Side-chain substitutions in a minibinder for 7,8-dihydroneopterin aldolase

The target was a bacterial 7,8-dihydroneopterin aldolase.

Target sequence: MGIITVSGIKLYAYHGCMQEEAKIGSDYEVDIMIESDLSKAAMSDNLKQTVDYVAVNKIVTEEMAIRSNLLEHVVQRIIAKLTNNHPEIVFMEVSVAKLNPPINGNVNRVVVTEFFEKPLDDLQ

Starting binder sequence: GLSRQEVRQRMIQFVRDNQIDLGEADIPIVVNGEKIEVDVSDMEDPAHRQRLQDFVDELLAQQ

Backbone model:
């Protein structure tokens, strides 16, 4: 088993219920951590035998471009899309950070983090 | 020049300080190379649209 991390994906998006969030937008940072069996790709040097991080970035970019009221919702869309396209993923952590949220106080970011764990019945 | 985040931050502060109603309008902040452009034309309230336009014009003139 091994870990692939795609960190610091920077995006501009329009998630949220406040007019400033939904209409003016915010900067976001997305972090993805994936656990998968990397041994075949490590032996073969074959891109098709690993989770392609270019494809991961593309999925994140596409899902973040679809406006949601809640960060939890966009995180779940990202998880669903990645796990459907990459059944070899056994564990995944997805973090979506809204930077400089338009709330009172000294809040630098609001981060929603969710996890995927492959069911034991599906592990081989 | 000002960055997109700097323009965003000042717009948000202005909108909050002046209780500007954005309504259903999207207010895109577009980056064209080194230029920042803000499109307020979809705002429904003409008084609020003019106030935001005036603020943005002054803000972007500082670049």
């Amino acid at each position: 088993m091994g870990i692939i991390t795609v960190s610091g994906i920077k995006l501009y998006a329009y998630h949220g219920c406040m007019q400033e969030e939904a209409k003016i937008g915010s900067d976001y940072e997305v972090d993805i951590m994936i656990e998968s069996d990397l041994s075949k790709a490590a032996m073969s040097d074959n891109l098709k035998q690993t989770v392609d991080y270019v494809a991961v970035n593309k999925i994140v970019t596409e899902e973040m471009a679809i406006r949601s009221n809640l960060l939890e919702h966009v995180v779940q869309r990202i998880i669903a899309k990645l796990t459907n396209n990459h059944p070899e993923i056994v564990f995944m952590e997805v973090s979506v950070a809204k930077l400089n949220p338009p709330i009172n106080g000294n809040v630098n970011r609001v981060v929603v983090t969710e996890f995927f764990e492959k069911p034991l019945d599906d592990l081989q | 020049g000002l960055s997109r985040q700097e323009v965003r931050q000042r717009m948000i502060q202005f909108v909050r300080d002046n209780q500007i109603d954005l309504g259903e309008a999207d207010i895109p902040i577009v980056v064209n190379g080194e230029k920042i452009e803000v499109d307020v034309s979809d705002m429904e309230d003409p008084a609020h649209r003019q106030r935001l336009q005036d603020f943005v014009d002054e803000l972007l003139a500082q670049q």

Nothing was measured: all structures and outcomes described here are computed predictions.

The first mutant carried V40L. Binder Val40 lay in a loop and had no persistent contact with the target. Against the starting design, which served as the current lead, V40L was predicted to give a poorer binder. Leu40 made no lasting contact either, while the salt bridge between binder Asp26 and target Arg67 disappeared. The larger side chain may have acted indirectly, but the contacts did not establish a cause.

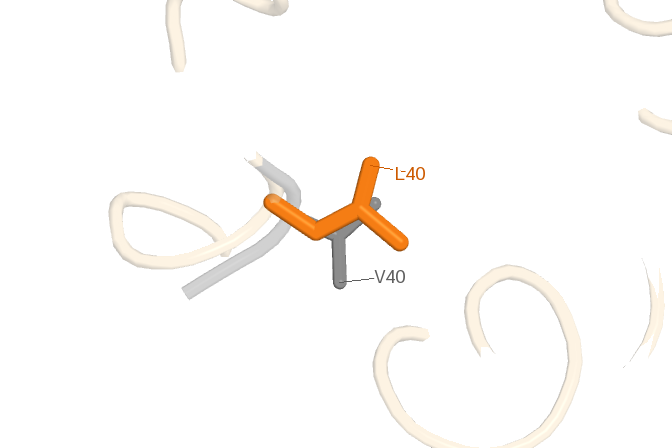
The V40L site, with no target residue near enough to draw; close-ups show the old side chain in gray, the new one in orange and target residues in blue. The close-ups each come from a single predicted structure, whose polar contacts are dashed; some don't hold up in repeat predictions, and the text doesn't count them.

V15F replaced a valine in the binder's first helix that lightly brushed target Gln19, Glu20 and Ile24. The substitution was predicted to be detrimental to binding. The mutant could not be placed reliably on the target, so its contacts were unknown. An aromatic ring may have been too large for the space beside these residues.

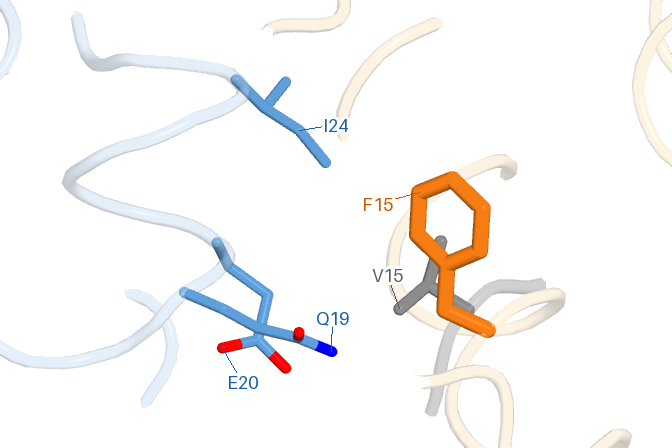
V15F with target Gln19, Glu20 and Ile24.

V15K put lysine in place of the same valine, at the edge of target Gln19, Glu20 and Ile24. Relative to the current lead, it made a far poorer binder in the prediction, again without a dependable bound structure. Although lysine might in principle pair with target Glu20, both results suggested that this position favored a compact, nonpolar side chain.

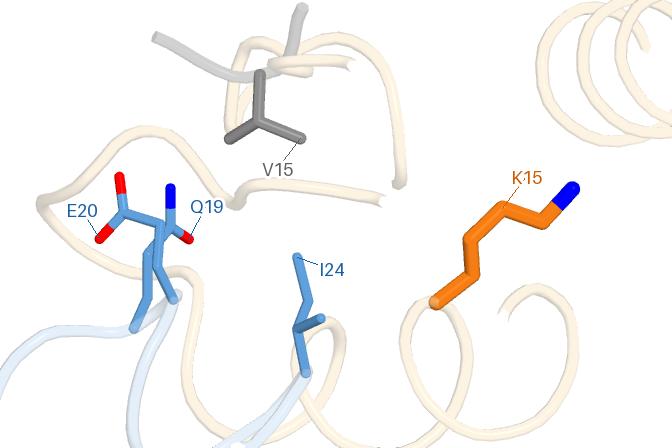
V15K laid onto the earlier design's pose, with target Gln19, Glu20 and Ile24.

L22I altered a binder loop residue that packed against target Gln19, Lys23 and Ile24 and formed a backbone hydrogen bond to Gln19. The substitution seemed to diminish predicted affinity sharply, and the arrangement of the complex became uncertain. Isoleucine has the same volume as leucine but branches at the beta carbon, next to the main chain. That shape may have disturbed both the packing and the loop conformation needed for the hydrogen bond.

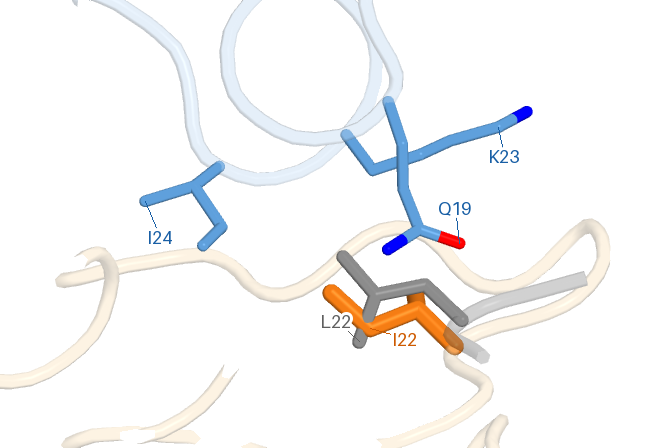
L22I with target Gln19, Lys23 and Ile24.

G23T added a side chain to the neighboring binder glycine, which only grazed target Gln19 and Lys23. Compared with the current lead, it was expected to be about neutral for binding. Thr23 formed a backbone hydrogen bond to target Lys23, and binder Asp26 switched its salt bridge from target Arg67 to Lys23. The new interactions apparently offered no net advantage, and the starting design remained the lead.

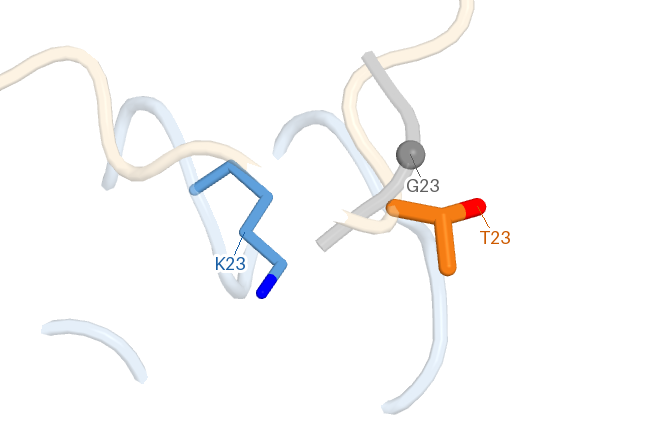
G23T with target Lys23.

D26A removed the carboxylate of binder Asp26, the loop residue paired with target Arg67. Predicted affinity improved over the current lead, and this mutant took its place. Ala26 made only glancing contact with target Lys23, so new contacts at this position did not account for the gain. An exposed salt bridge often contributes little because both charges must shed water, and a small neutral residue may have let the loop settle more comfortably.

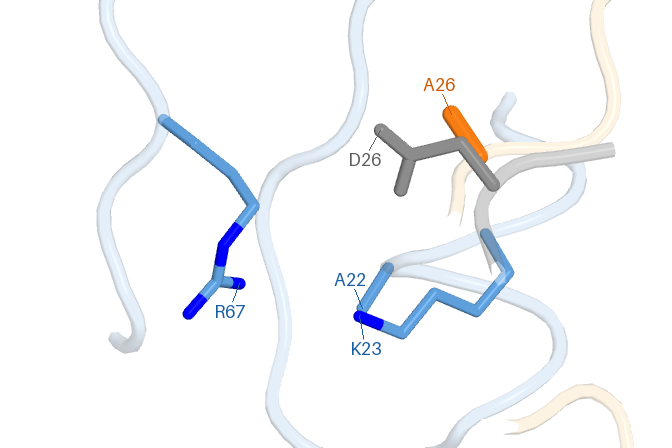
D26A with target Ala22, Lys23 and Arg67.

E24R, made on the D26A background, reversed the charge of a binder loop residue whose backbone hydrogen-bonded to target Lys23. Against the current lead, it was predicted to leave a much poorer binder, and no trustworthy complex emerged. Arginine can make the same backbone bond, so the side chain was the likelier cause. Its positive charge may have been unfavorable near target Lys23.

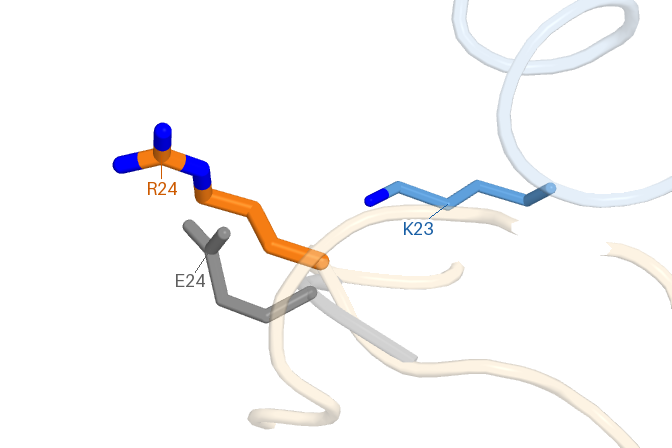
E24R laid onto the earlier design's pose, with target Lys23.

Q5P changed a glutamine early in the binder's first helix that packed against target Asn100 and hydrogen-bonded to it. Applied to this binder, the substitution was predicted to impair binding. Pro5 lost Asn100 and merely skimmed target Asp27. Farther along the helix, binder Ile12 gained packing on target Ile24, while binder Arg16 gave up its salt bridge to target Glu20 and its packing on Pro102, acquiring a hydrogen bond to Asn104. Proline probably could not replace glutamine's polar contact, and its rigid ring may have shifted the helix.

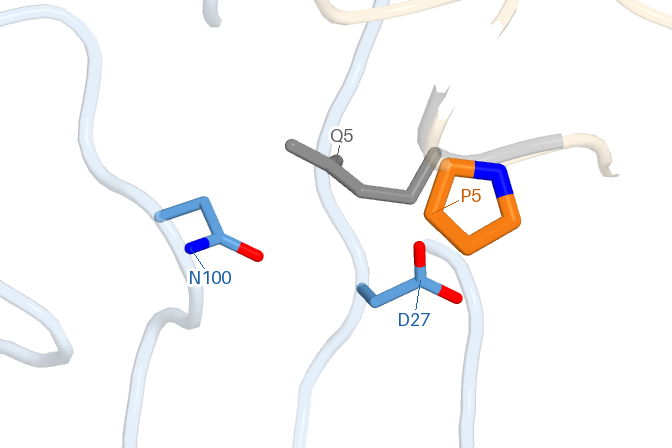
Q5P with target Asp27 and Asn100.

Q5R offered a longer, charged side chain in place of the same glutamine and its contacts with target Asn100. Relative to the current lead, the modelled mutant was a poorer binder. Arg5 came only into marginal contact with target Asp27 and Asn100, forming no salt bridge. Binder Ile27 gained packing on target Ile24, but binder Arg16 again lost its packing on target Pro102. Both substitutions suggested that glutamine's fit against Asn100 helped to seat the helix.

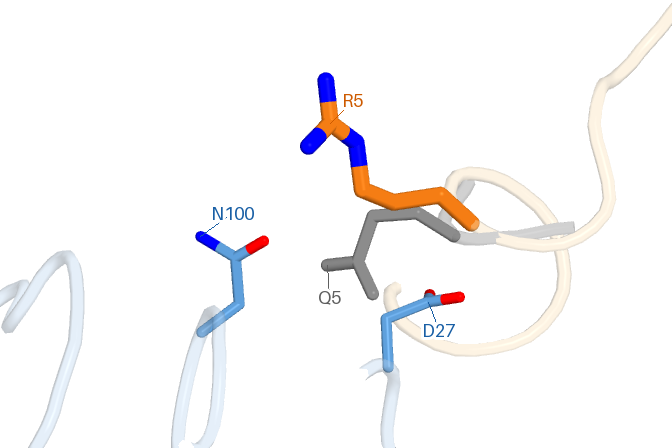
Q5R with target Asp27 and Asn100.

A26V enlarged binder Ala26, which lay in light contact with target Lys23. The substitution appeared to reduce computed affinity greatly, leaving the binding geometry unresolved. Since alanine had outperformed both aspartate and valine, small size probably mattered at this position, and removing the charge was not enough. Valine's beta branch may have crowded or strained the loop.

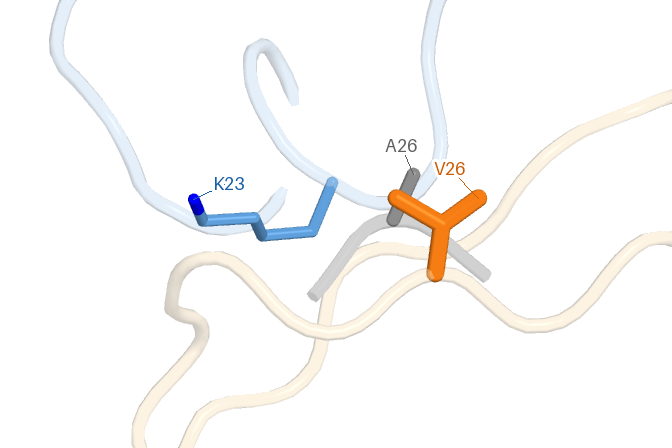
A26V laid onto the earlier design's pose, with target Lys23.

R4S shortened binder Arg4, a residue of the first helix that packed on target Tyr12 and formed a salt bridge with target Asp27. It was expected to be highly detrimental to binding compared with the current lead. No convincing bound structure was obtained. Serine is uncharged and was presumably too short to reach either partner on the target's strands.

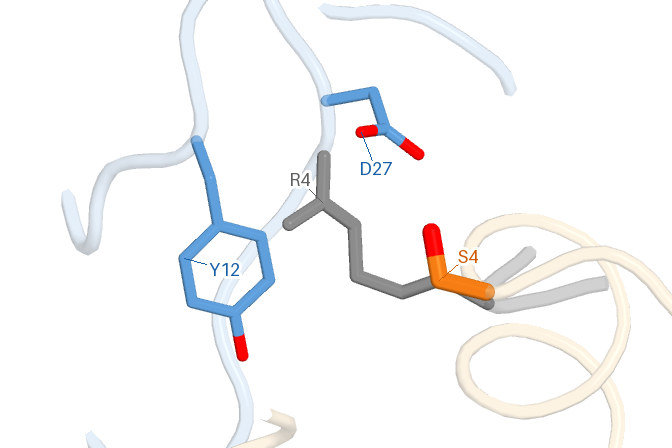
R4S with target Tyr12 and Asp27.

A25Y introduced an aromatic ring at a binder loop alanine that scarcely contacted target Lys23. Predicted affinity rose above that of the current lead, and D26A/A25Y became the new lead. Tyr25 itself remained just as peripheral to Lys23. The gains lay elsewhere: binder Ala26 now packed on target Tyr14, and binder Arg8 on target Ile24. The tyrosine therefore seemed to act indirectly, perhaps by favoring a loop conformation that brought other residues closer to the target.

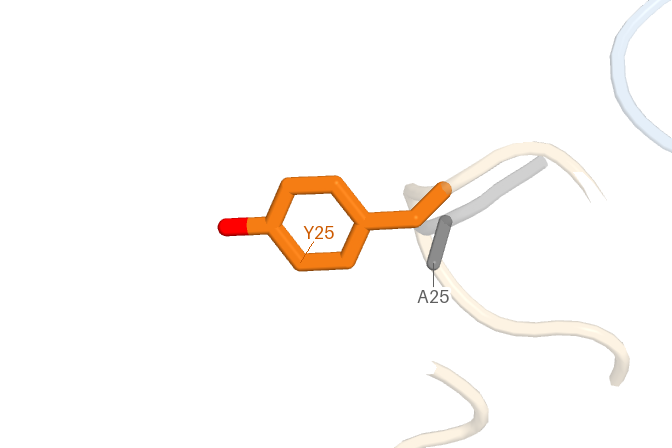
The A25Y site, with no target residue near enough to draw.

R4N was made on this double mutant, in which binder Arg4 still engaged target Tyr12 and Asp27. Against the current lead, it was predicted to yield a far weaker binder, whose position on the target was uncertain. Asparagine can donate hydrogen bonds, but like serine it lacks the reach and charge that probably underlay arginine's contribution.

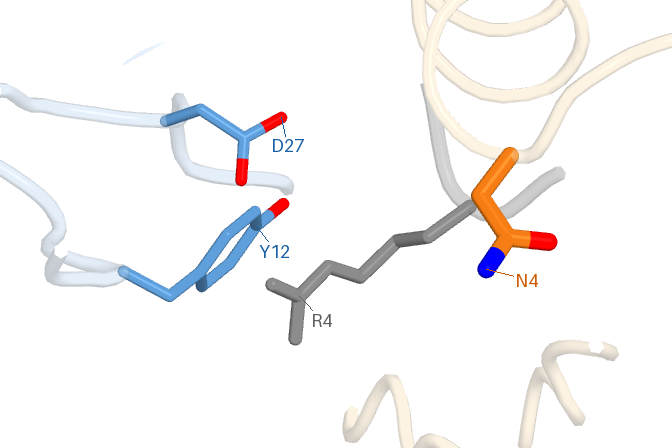
R4N with target Tyr12 and Asp27.

R16Y replaced another arginine of the binder's first helix. Arg16 formed a salt bridge with target Glu20, packed on target Pro102 and hydrogen-bonded to that proline's backbone. The substitution was predicted to be strongly detrimental to binding, and the complex could not be modelled with confidence. Tyrosine can stack on proline, but a rigid, neutral ring was unlikely to satisfy the carboxylate and the backbone as well.

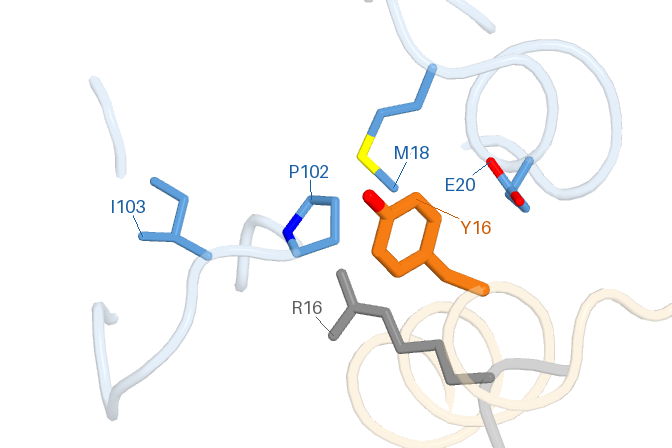
R16Y with target Met18, Glu20, Pro102 and Ile103.

R4K kept the positive charge of binder Arg4, the partner of target Tyr12 and Asp27, but exchanged its guanidinium group for an amine. Relative to the current lead, this made a much poorer binder in the prediction, with no well-defined placement on the target. Charge alone was evidently insufficient. Lysine lacks the flat face with which arginine can lie against an aromatic ring.

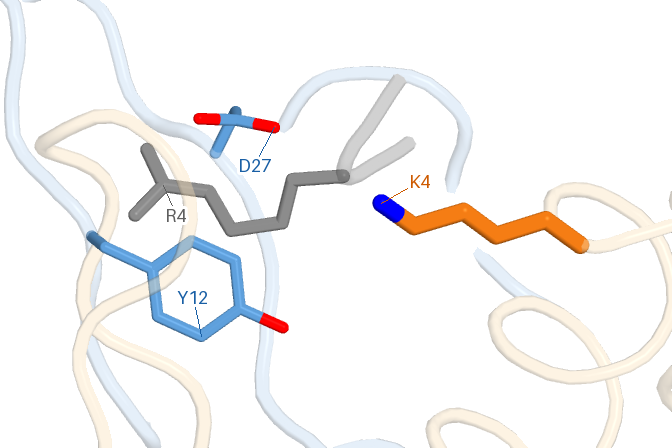
R4K laid onto the earlier design's pose, with target Tyr12 and Asp27.

R4F placed an uncharged ring where binder Arg4 met target Tyr12 and Asp27. It seemed to diminish predicted affinity, though less severely than serine, asparagine or lysine had. Phe4 kept the packing on Tyr12 but lost the salt bridge. Binder Val15 and Arg16 gained packing on target Glu20, while binder Arg8 lost its packing on target Ile24. Together, the substitutions at position 4 suggested that a large, flat group against Tyr12 mattered most, with the pairing to Asp27 adding a further benefit.

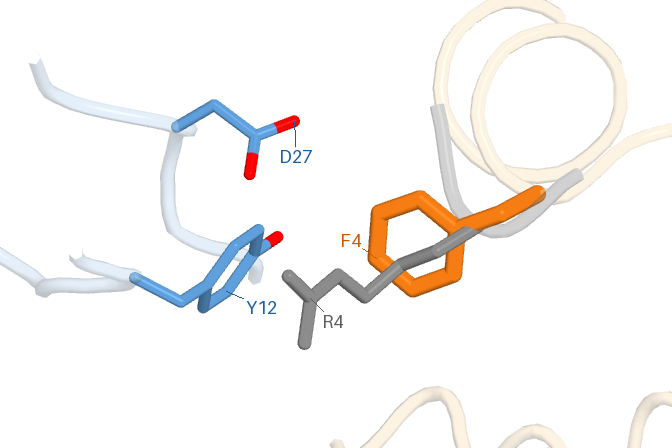
R4F with target Tyr12 and Asp27.

The best design overall was D26A/A25Y. It was predicted to bind far better than the starting design, and its interface was modelled with confidence.

Final binder sequence: GLSRQEVRQRMIQFVRDNQIDLGEYAIPIVVNGEKIEVDVSDMEDPAHRQRLQDFVDELLAQQ

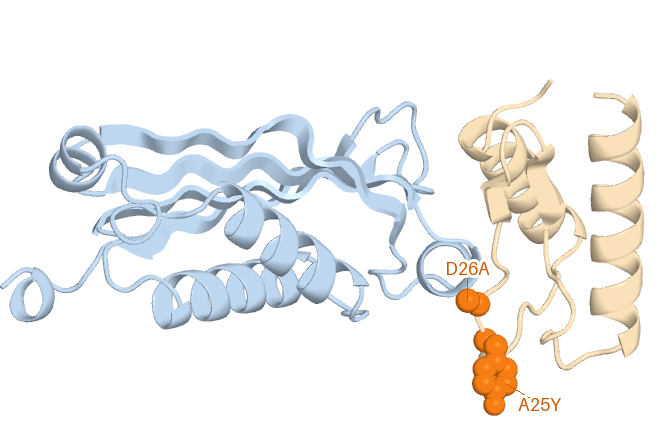
The whole final complex, with the target in pale blue, the binder in pale orange and the substituted side chains of D26A/A25Y as orange spheres.

For this target, the predictions favored an interface carried by the binder's first helix and the loop after it. On the helix, they favored arginine at position 4 for target Tyr12 and Asp27, glutamine at 5 for Asn100, compact valine at 15, and arginine at 16 for Glu20 and Pro102. Other helix contacts persisted but were never varied. Binder Arg8 hydrogen-bonded to target Ser26 and the backbones of Gly25 and Asn100, while binder Met11 packed on target Ile24 and binder Ile12 on target Glu20 and Pro102.

In the loop, the backbones of binder Ile20 and Leu22 bonded to target Gln19, and those of binder Glu24 and Ile27 to target Lys23. Here the predictions favored leucine at 22 for packing on target Gln19, Lys23 and Ile24, glutamate over arginine at 24, tyrosine over alanine at 25, and a small alanine at 26 against target Tyr14. They disfavored beta branching at 22 or 26, bulk or positive charge at 15, and every tested replacement of binder Arg4, Gln5 or Arg16, even a lysine that preserved the charge.